# A nanobody against a Streptomyces surface-anchored protein

The target was a surface-anchored protein from Streptomyces, and the sequence used may represent a single domain of it.

Target sequence: MRAFTRTRALTVSGSLAAALAVTGLAATPAAAATTLSSGHIDVLDAEFDGSAFHLHVHDESVTPDVEYAPADVTLNVKSAAKTTRPSGTAYNFLGAAGSTVWVLPQDEAAATSKGVIWPGISTEHLTTGVFTNNRVTYTLTGAQYDAAGDGTYEDTTAEFSVYGVSGSGTVTKYYDGGDGFGSADARSFVVGGHNHYNWAFEAAGTYRITFQISGTRTSGGTIPPTTESYIFTVQN

Starting nanobody (VHH): QVQLVESGGALVQPGGSLRLSCAASGFTVIDYNMRWYRQAPGKEREWVAGMRRGSTSTSYEDSVKGRFTISRDDARNTVYLQMNSLKPEDTAVYYCNVFGGRPYWGQGTQVTVSS

Predicted complex (target, then binder):
Amino acid sequence: MRAFTRTRALTVSGSLAAALAVTGLAATPAAAATTLSSGHIDVLDAEFDGSAFHLHVHDESVTPDVEYAPADVTLNVKSAAKTTRPSGTAYNFLGAAGSTVWVLPQDEAAATSKGVIWPGISTEHLTTGVFTNNRVTYTLTGAQYDAAGDGTYEDTTAEFSVYGVSGSGTVTKYYDGGDGFGSADARSFVVGGHNHYNWAFEAAGTYRITFQISGTRTSGGTIPPTTESYIFTVQN
Amino acid sequence: QVQLVESGGALVQPGGSLRLSCAASGFTVIDYNMRWYRQAPGKEREWVAGMRRGSTSTSYEDSVKGRFTISRDDARNTVYLQMNSLKPEDTAVYYCNVFGGRPYWGQGTQVTVSS
């Protein structure tokens, strides 16, 4: 039901079939999205069918694992993710020293302790040897914010970033919506990889974050990039 | 209190130049991503240029690249948009923007490019 049945208006059996009489409505389904609030969630999870990429949200917090189309889920950033910007100039990209920030932690133990999402970026479902240099690219192409609270996203850059902190404390920014949308927000990942970073939001509210997956075939030929949007609800 | 006040909009002929100013108060411009937007009559507001906080990194919408330059004067707490080689399609109200827990906008300044 979760991954790919939502927009087909489920030809559902029995008594519920009458409730799904509306066709074509679902260019923007108002259908209830599943909300994910904690556990191991691969927010970016790519598959390749030989012709096109497909992006899913992969919930590894349940058994068996569940995959969702991004449009079928809302990713909830609980108030427990709220913290103070870490000290040090390496963190100036998160705002002024002492600023409030919501962080989904790269560290599993921290995420588990707070009861928040432990966010992942996965290429585990891609096949080795298909893509040039055994790498694909995830690109941040949009970070929008619902300023009015009315379900309309302004074409403004919301303050959203993804960063890692090494064991020695070195900060690496992987994505930063604050610098616009260009090659600086395109990051290459090894096929078969699974990475966790800190995902940071600088205000409570609803965000629409847009990512694209792209890659080049070793055999040649064009692969159209695939773009998906992800709804995050950041709780005060 | 956070305020943004744009100025410098004018009527100018095609090929002309204009510099817009955004005077900021209630925050320090180097600490925030500062952005310019514009809205032409009957159109949605669109992003034009941005400058990343704590750096000199800038970005531009494709149609203004090479013609427009965003800059920041930290001592005056002011952001500028230098607009060169102006075209009629640059006619719009120009807005300064910052995101500081929520979006903040100035009142806008009118730029008209007409012969």

The site consisted mostly of target loops: Glu154 to Glu159, Gly177 to Gly182, and Glu202 with Ala203. Strands contributed Tyr145, Lys173, Asp176 and Tyr207, and a helical segment, Asn92 to Leu94, led into Gly95 and Ala96. Numbering is sequential along each chain and follows no antibody scheme.

All structures and binding effects described here were computed, and however reasonable they look, none was measured. Each candidate was made from the baseline, meaning the best design up to that point, and compared with it.

## CDR2 and the target's Asp176 and Asp179

The first candidate, R52K+S59N+G100A, was a better predicted binder than the starting design and became the baseline. The binder's Arg52 had formed a salt bridge with target Asp176 and rested against Asp179, whereas Lys52 paired with both. Either side chain lay near the like charge of target Lys173. Also in CDR2, Ser59 had hydrogen-bonded to the backbone of target Asp179, and Asn59 simply lay against that residue. Position 100 in CDR3 made no lasting contact before or after, while framework Trp47 gained one with target Phe181. No single substitution could be credited.

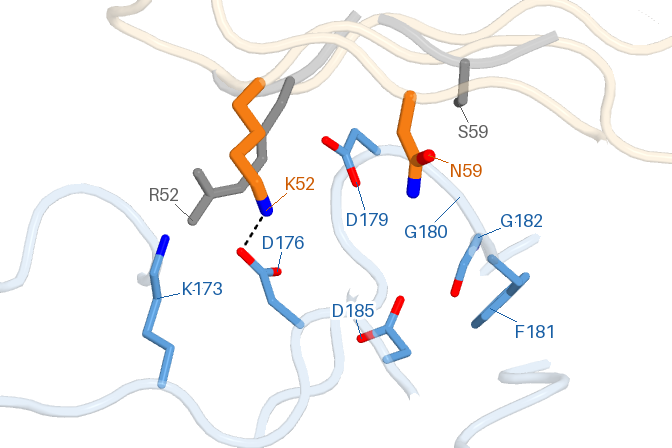
R52K and S59N near target Lys173, Asp176, Asp179 and Phe181, with old side chains in gray, new ones in orange and target residues in blue. The close-ups each come from a single predicted structure, whose polar contacts are dashed; the discussion ignores those that don't recur across predictions.

The reversion K52R scored about level with the baseline, so Lys52 stayed. In this background arginine also formed salt bridges with target Asp176 and Asp179. Either positive side chain apparently served, which suggested that the earlier gain owed more to S59N, G100A or both.

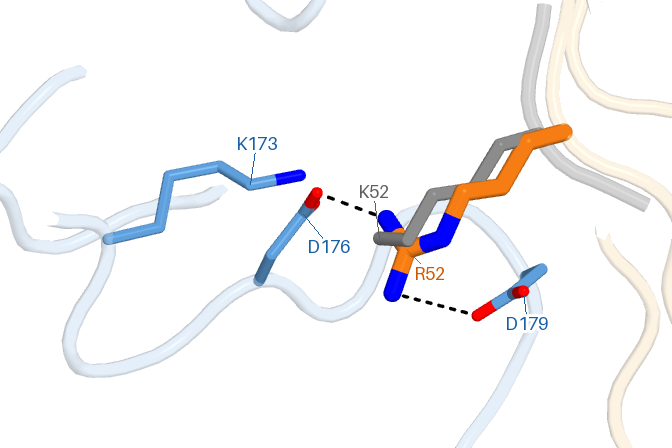
K52R beside target Lys173, Asp176 and Asp179.

## CDR1 and the target's Glu159

N33Y scored far below the baseline. The binder's Asn33 had hydrogen-bonded to target Glu159 and fitted against Gly178. With tyrosine there, the nanobody could not be placed reliably, leaving no new contacts to interpret. The ring may have been too large for the space between these target loops.

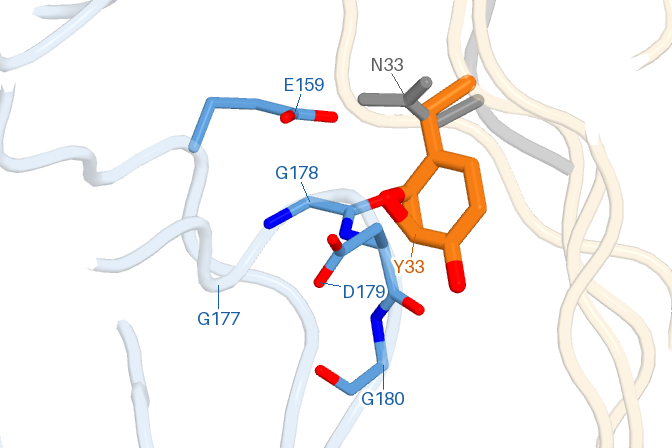
N33Y with target Glu159 and the loop from Gly177 to Gly180.

The candidate N33Y+R35N+S57T was a much poorer predicted binder, with no dependable binding geometry. In the baseline, the binder's Arg35 had formed a salt bridge with target Glu159, hydrogen-bonded to the Gly178 backbone and lain along Thr157. Ser57 in CDR2 had only grazed target Asp179. Losing the arginine's charge was plausibly costly, but N33Y alone had already caused a large drop, so the other substitutions could not be judged.

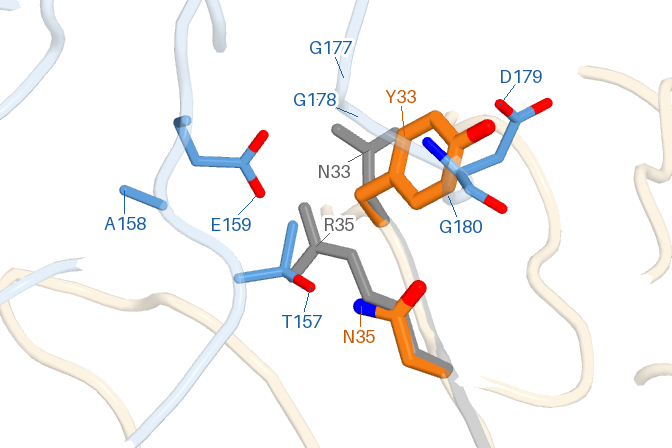
N33Y and R35N laid onto the earlier design's pose, near target Thr157, Glu159 and Gly178.

## CDR2 at the target's helical segment

For R53K, the predicted effect was strongly negative. The binder's Arg53 had hydrogen-bonded to the backbone of target Phe93, lain against Leu94 and Gly95, and formed a salt bridge with Glu202. The lysine variant yielded no trustworthy model of the complex. Positive charge alone thus seemed insufficient: arginine's longer reach and broad guanidinium group probably let it engage a backbone carbonyl and a carboxylate together.

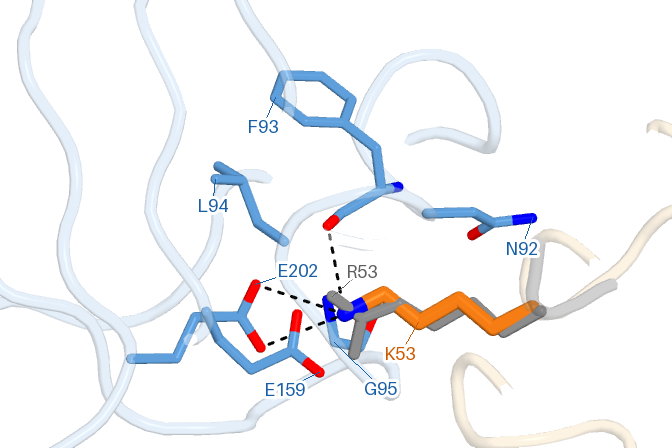
R53K among target Phe93, Leu94, Gly95, Glu159 and Glu202.

## CDR3 and CDR1 along the Glu154 to Glu159 loop

P103E, in CDR3, was inferior by the score. The binder's Pro103 had nestled against target Tyr145, Ala147 and Thr156. Glutamate gave up that packing and brought a negative charge close to target Asp155, a likely source of repulsion. The nanobody also shifted. Its Arg35 gained a salt bridge with target Asp155 and hydrogen bonds to Thr157, but its Lys52 lost the bridge to target Asp179 and its Phe99 lost contact with target Ala158.

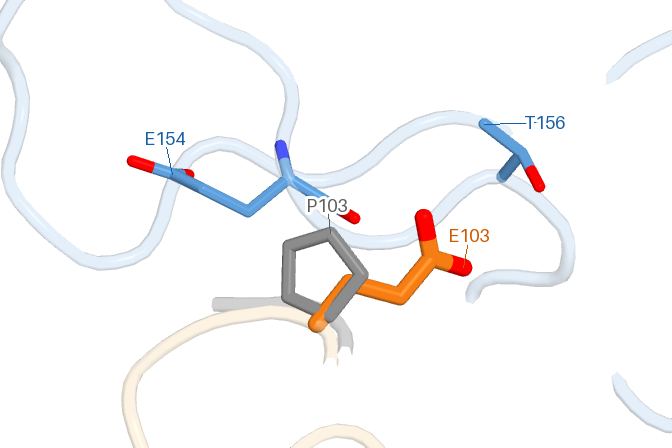
P103E near target Glu154 and Thr156, with the old binder laid onto the new pose.

N33G made the nanobody a poorer predicted binder. Glycine could supply neither the asparagine's hydrogen bond to target Glu159 nor its fit against Gly178, and was left just brushing Glu159. The binder's Arg53 also lost contact with target Leu94. Since both enlarging and removing the side chain had lowered the score, position 33 appeared to suit a compact polar residue.

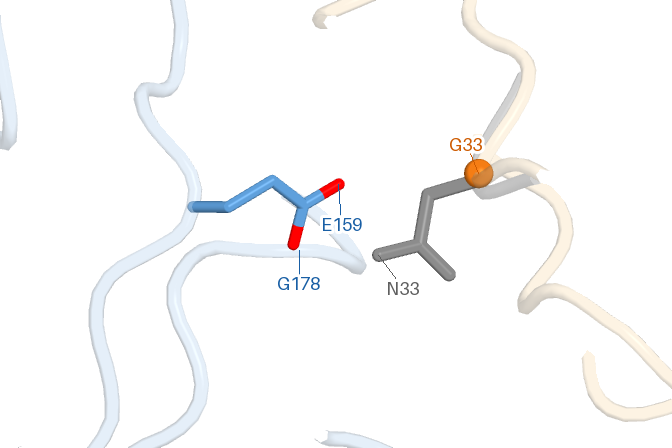
N33G beside target Glu159 and Gly178.

With F99Y, the candidate scored far below the baseline. Phe99 in CDR3 had been seated among target Tyr145, Thr157, Ala158, Glu159 and Ala203, and no reliable placement emerged for the variant. The only addition was a hydroxyl, which may have been crowded, or buried without a suitable partner, in this partly nonpolar patch.

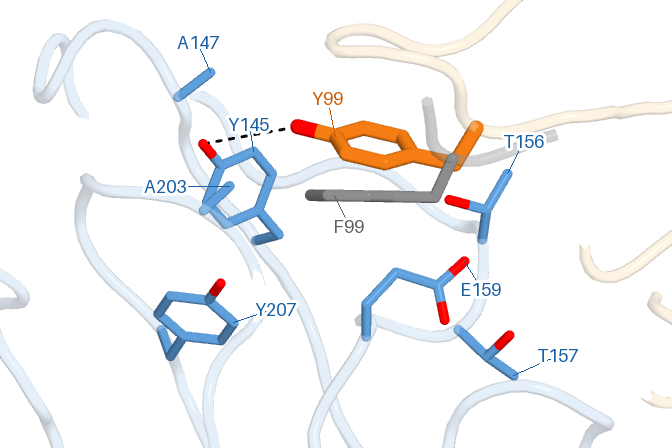
F99Y among target Tyr145, Thr157, Glu159, Ala203 and Tyr207.

G101D had a positive predicted effect and was carried forward. Like the glycine before it, Asp101 in CDR3 made only glancing contact with target Tyr145 and Ala203. Elsewhere, the binder's Arg35 gained a hydrogen bond to the backbone of target Thr157, and its Lys52 lost the salt bridge with target Asp179. These contacts did not clearly explain the gain.

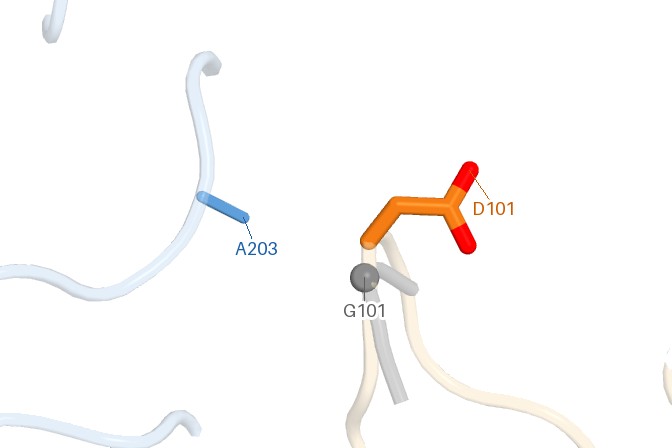
G101D near target Ala203.

## The CDRs around Glu159, Glu202 and Tyr145

N33D+R53E+S57Y was far inferior to the new baseline by the score. The binder's Asn33 had hydrogen-bonded to target Glu159 and the Gly178 backbone, and its Arg53 had by then been paired with both Glu159 and Glu202 of the target. Its Ser57 had scarcely reached target Asp179. The variant found no convincing position. Placing carboxylates opposite the target's glutamates probably caused repulsion, though none of these substitutions was tested alone.

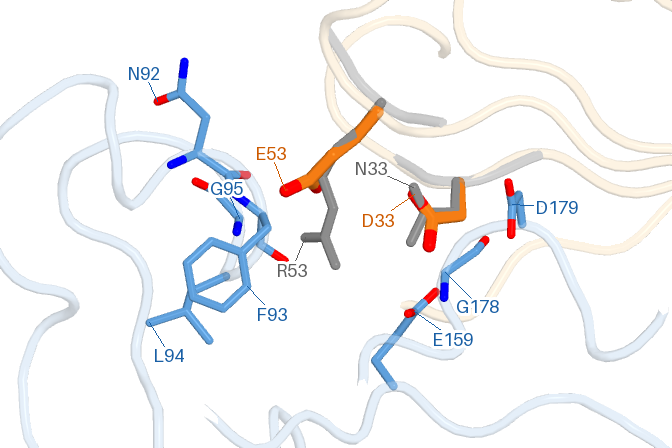
R53E and N33D laid onto the earlier design's pose, near target Phe93, Gly95, Glu159 and Gly178.

R35Y scored below the baseline. The binder's Tyr35 still lay against target Thr157 and also met Gly178, but a neutral hydrogen bond replaced the salt bridge with Glu159. The arginine's hydrogen bonds to the target backbone at Thr157 and Gly178 disappeared, as did a contact between framework Trp47 and target Asp179. There seemed to be room for a ring, but it could not reproduce arginine's charge and multiple donors.

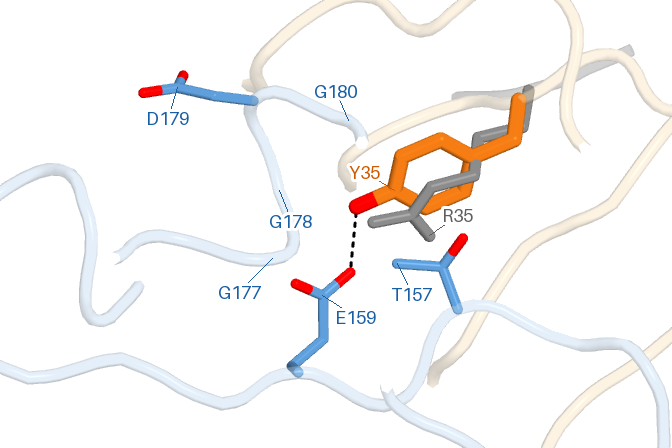
R35Y with target Thr157, Glu159, Gly178 and Asp179.

The predicted effect of D31V+T58S+P103G was negative. In CDR1, Val31 lost the faint contact that Asp31 had made with target Ala96, and in CDR2, position 58 stayed at the fringe of target Asp179. The clearest local change was in CDR3, where Gly103 merely skimmed target Thr156 and no longer covered Tyr145 or Ala147. The binder's Phe99 and Trp105 picked up contacts with target Thr156 and Asp155, respectively, while its Asn33 stopped packing against target Glu159. Loss of the proline's ring and rigidity would fit both this result and P103E, but was not isolated here.

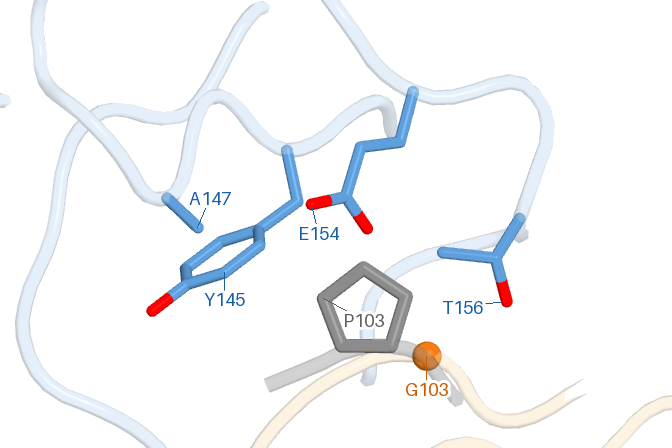
P103G near target Tyr145, Ala147, Glu154 and Thr156.

K52S+R53I+F99Y gave a far poorer predicted binder, whose position on the target remained unresolved. The substitutions removed the binder's positive partners for target Asp176, Glu159 and Glu202. They also altered the ring that had sat among target Tyr145, Ala158, Ala203 and Tyr207. F99Y had been very costly alone, so the shares of K52S and R53I were unknown.

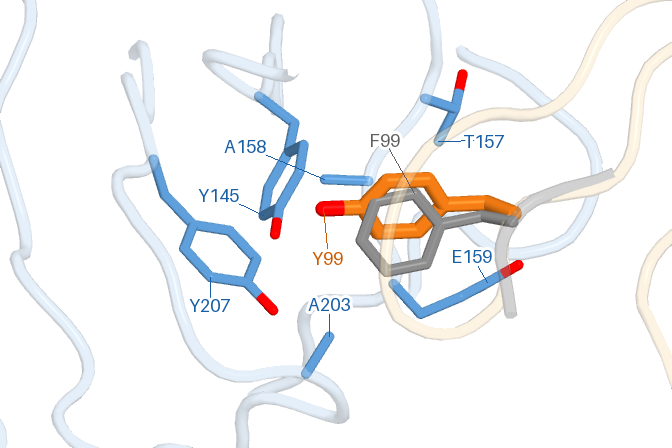
F99Y laid onto the earlier design's pose, among target Tyr145, Ala158, Ala203 and Tyr207.

## The base of CDR3 and the target's threonines

N97Y was superior by the score and entered the baseline. The binder's Asn97 had made a hydrogen bond to target Thr156. Tyr97 instead lay against both Thr156 and Thr157 and hydrogen-bonded to the Thr157 backbone, while the binder's Arg35 gave up its own bond to that backbone. The gain plausibly came from covering more of the loop while keeping its backbone paired with a polar group.

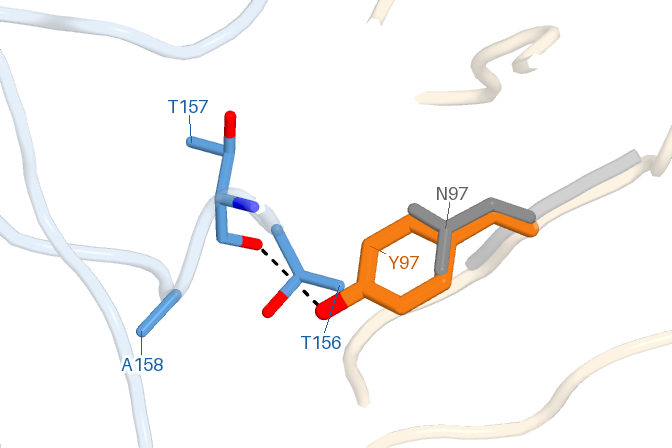
N97Y against target Thr156, Thr157 and Ala158.

## Charged positions in CDR2 and CDR3

R53Q scored far below this baseline. The binder's Arg53 had lain along target Phe93 to Gly95, bonded to the Phe93 backbone and formed salt bridges with Glu159 and Glu202. With glutamine, the complex could not be modelled with any assurance. Glutamine can donate hydrogen bonds but is shorter and neutral. Taken with R53K, this suggested that the position needed arginine's shape as well as its charge.

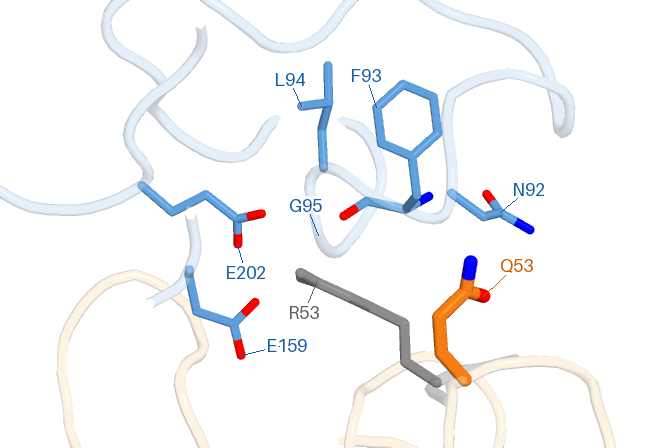
R53Q among target Phe93, Leu94, Gly95, Glu159 and Glu202.

The K52Y candidate was a poorer predicted binder. Tyrosine traded the lysine's salt bridge with target Asp176 for a hydrogen bond and rested on Gly178 and Asp179. Relief from the nearby charge of target Lys173 apparently did not compensate. The binder also lost the Arg53 salt bridge to target Glu159, the Ser57 hydrogen bond to target Asp179 and the Tyr97 packing against target Thr157, so the cost may have been spread across the interface.

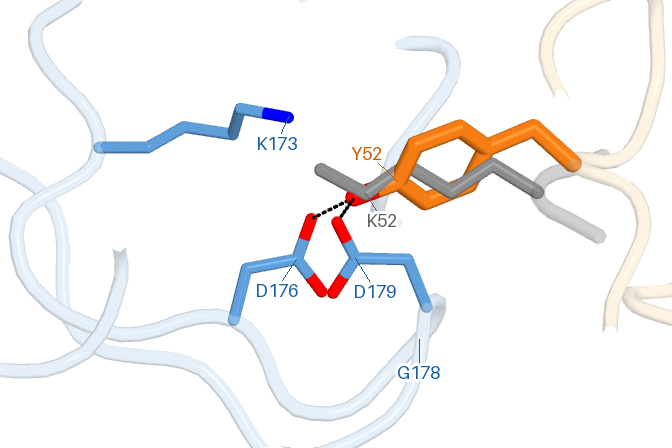
K52Y beside target Lys173, Asp176, Gly178 and Asp179.

For D101N the predicted effect was roughly neutral, and Asp101 was retained. Both side chains made only marginal contact with target Tyr145 and Ala203, although with asparagine the binder's Phe99 lost contact with target Tyr207. The earlier benefit of G101D therefore probably did not depend on negative charge. Replacing a flexible glycine may instead have steadied CDR3.

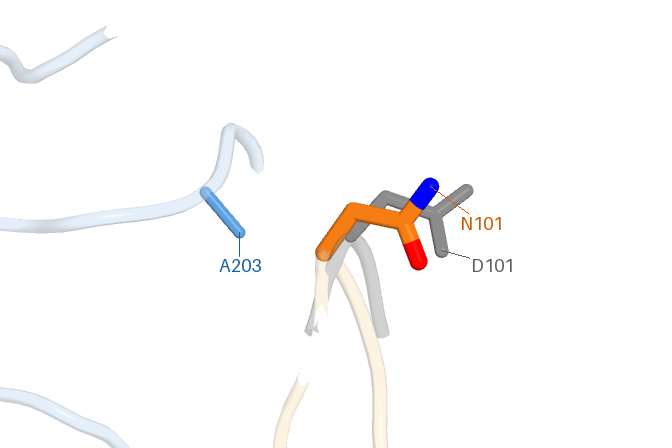
D101N near target Ala203.

## The interface as a whole

The best design carried R52K+S59N+N97Y+G100A+G101D. It was a far better predicted binder than the starting nanobody, though confidence in its modelled interface was only moderate.

Final sequence: QVQLVESGGALVQPGGSLRLSCAASGFTVIDYNMRWYRQAPGKEREWVAGMKRGSTSTNYEDSVKGRFTISRDDARNTVYLQMNSLKPEDTAVYYCYVFADRPYWGQGTQVTVSS

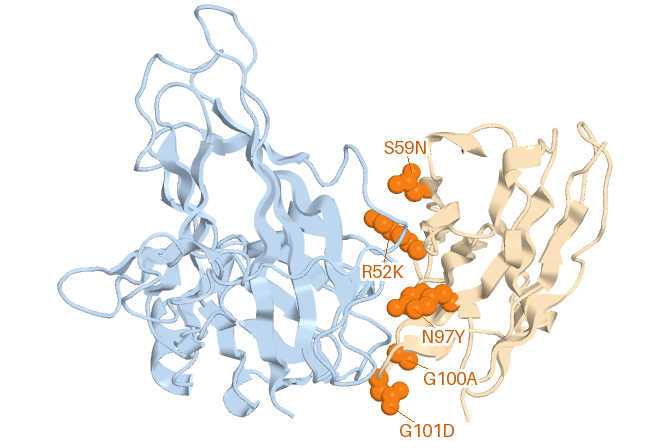
The whole final complex, with the target in pale blue, the binder in pale orange and the side chains that differ from the start as orange spheres.

The predictions favored a binder that met the target's acidic residues with positive charges and its exposed backbone with hydrogen-bond donors. On the binder, that meant arginine at 53 for the target's helical segment, Glu159 and Glu202. It also meant arginine at 35 and a compact asparagine at 33 for target Glu159 and Gly178, and either lysine or arginine at 52 for target Asp176.

In CDR3 they favored close-fitting rings: Tyr97 on target Thr156 and Thr157, Phe99 among target Tyr145, Ala158, Ala203 and Tyr207, and Pro103 against target Tyr145 and Ala147. Aspartate and asparagine served about equally at binder position 101. The binder's Asn59 and Ala100 were supported only as part of a combination, and its framework residues Tyr37, Trp47 and Trp105 contacted the target but were never varied.

The predictions disfavored tyrosine or glycine at binder position 33, tyrosine in place of the positive residues at 35 and 52, and acidic side chains facing the target's carboxylates. They also argued against seemingly conservative substitutions at 53 and 99, where even R53K and F99Y caused large losses in predicted binding.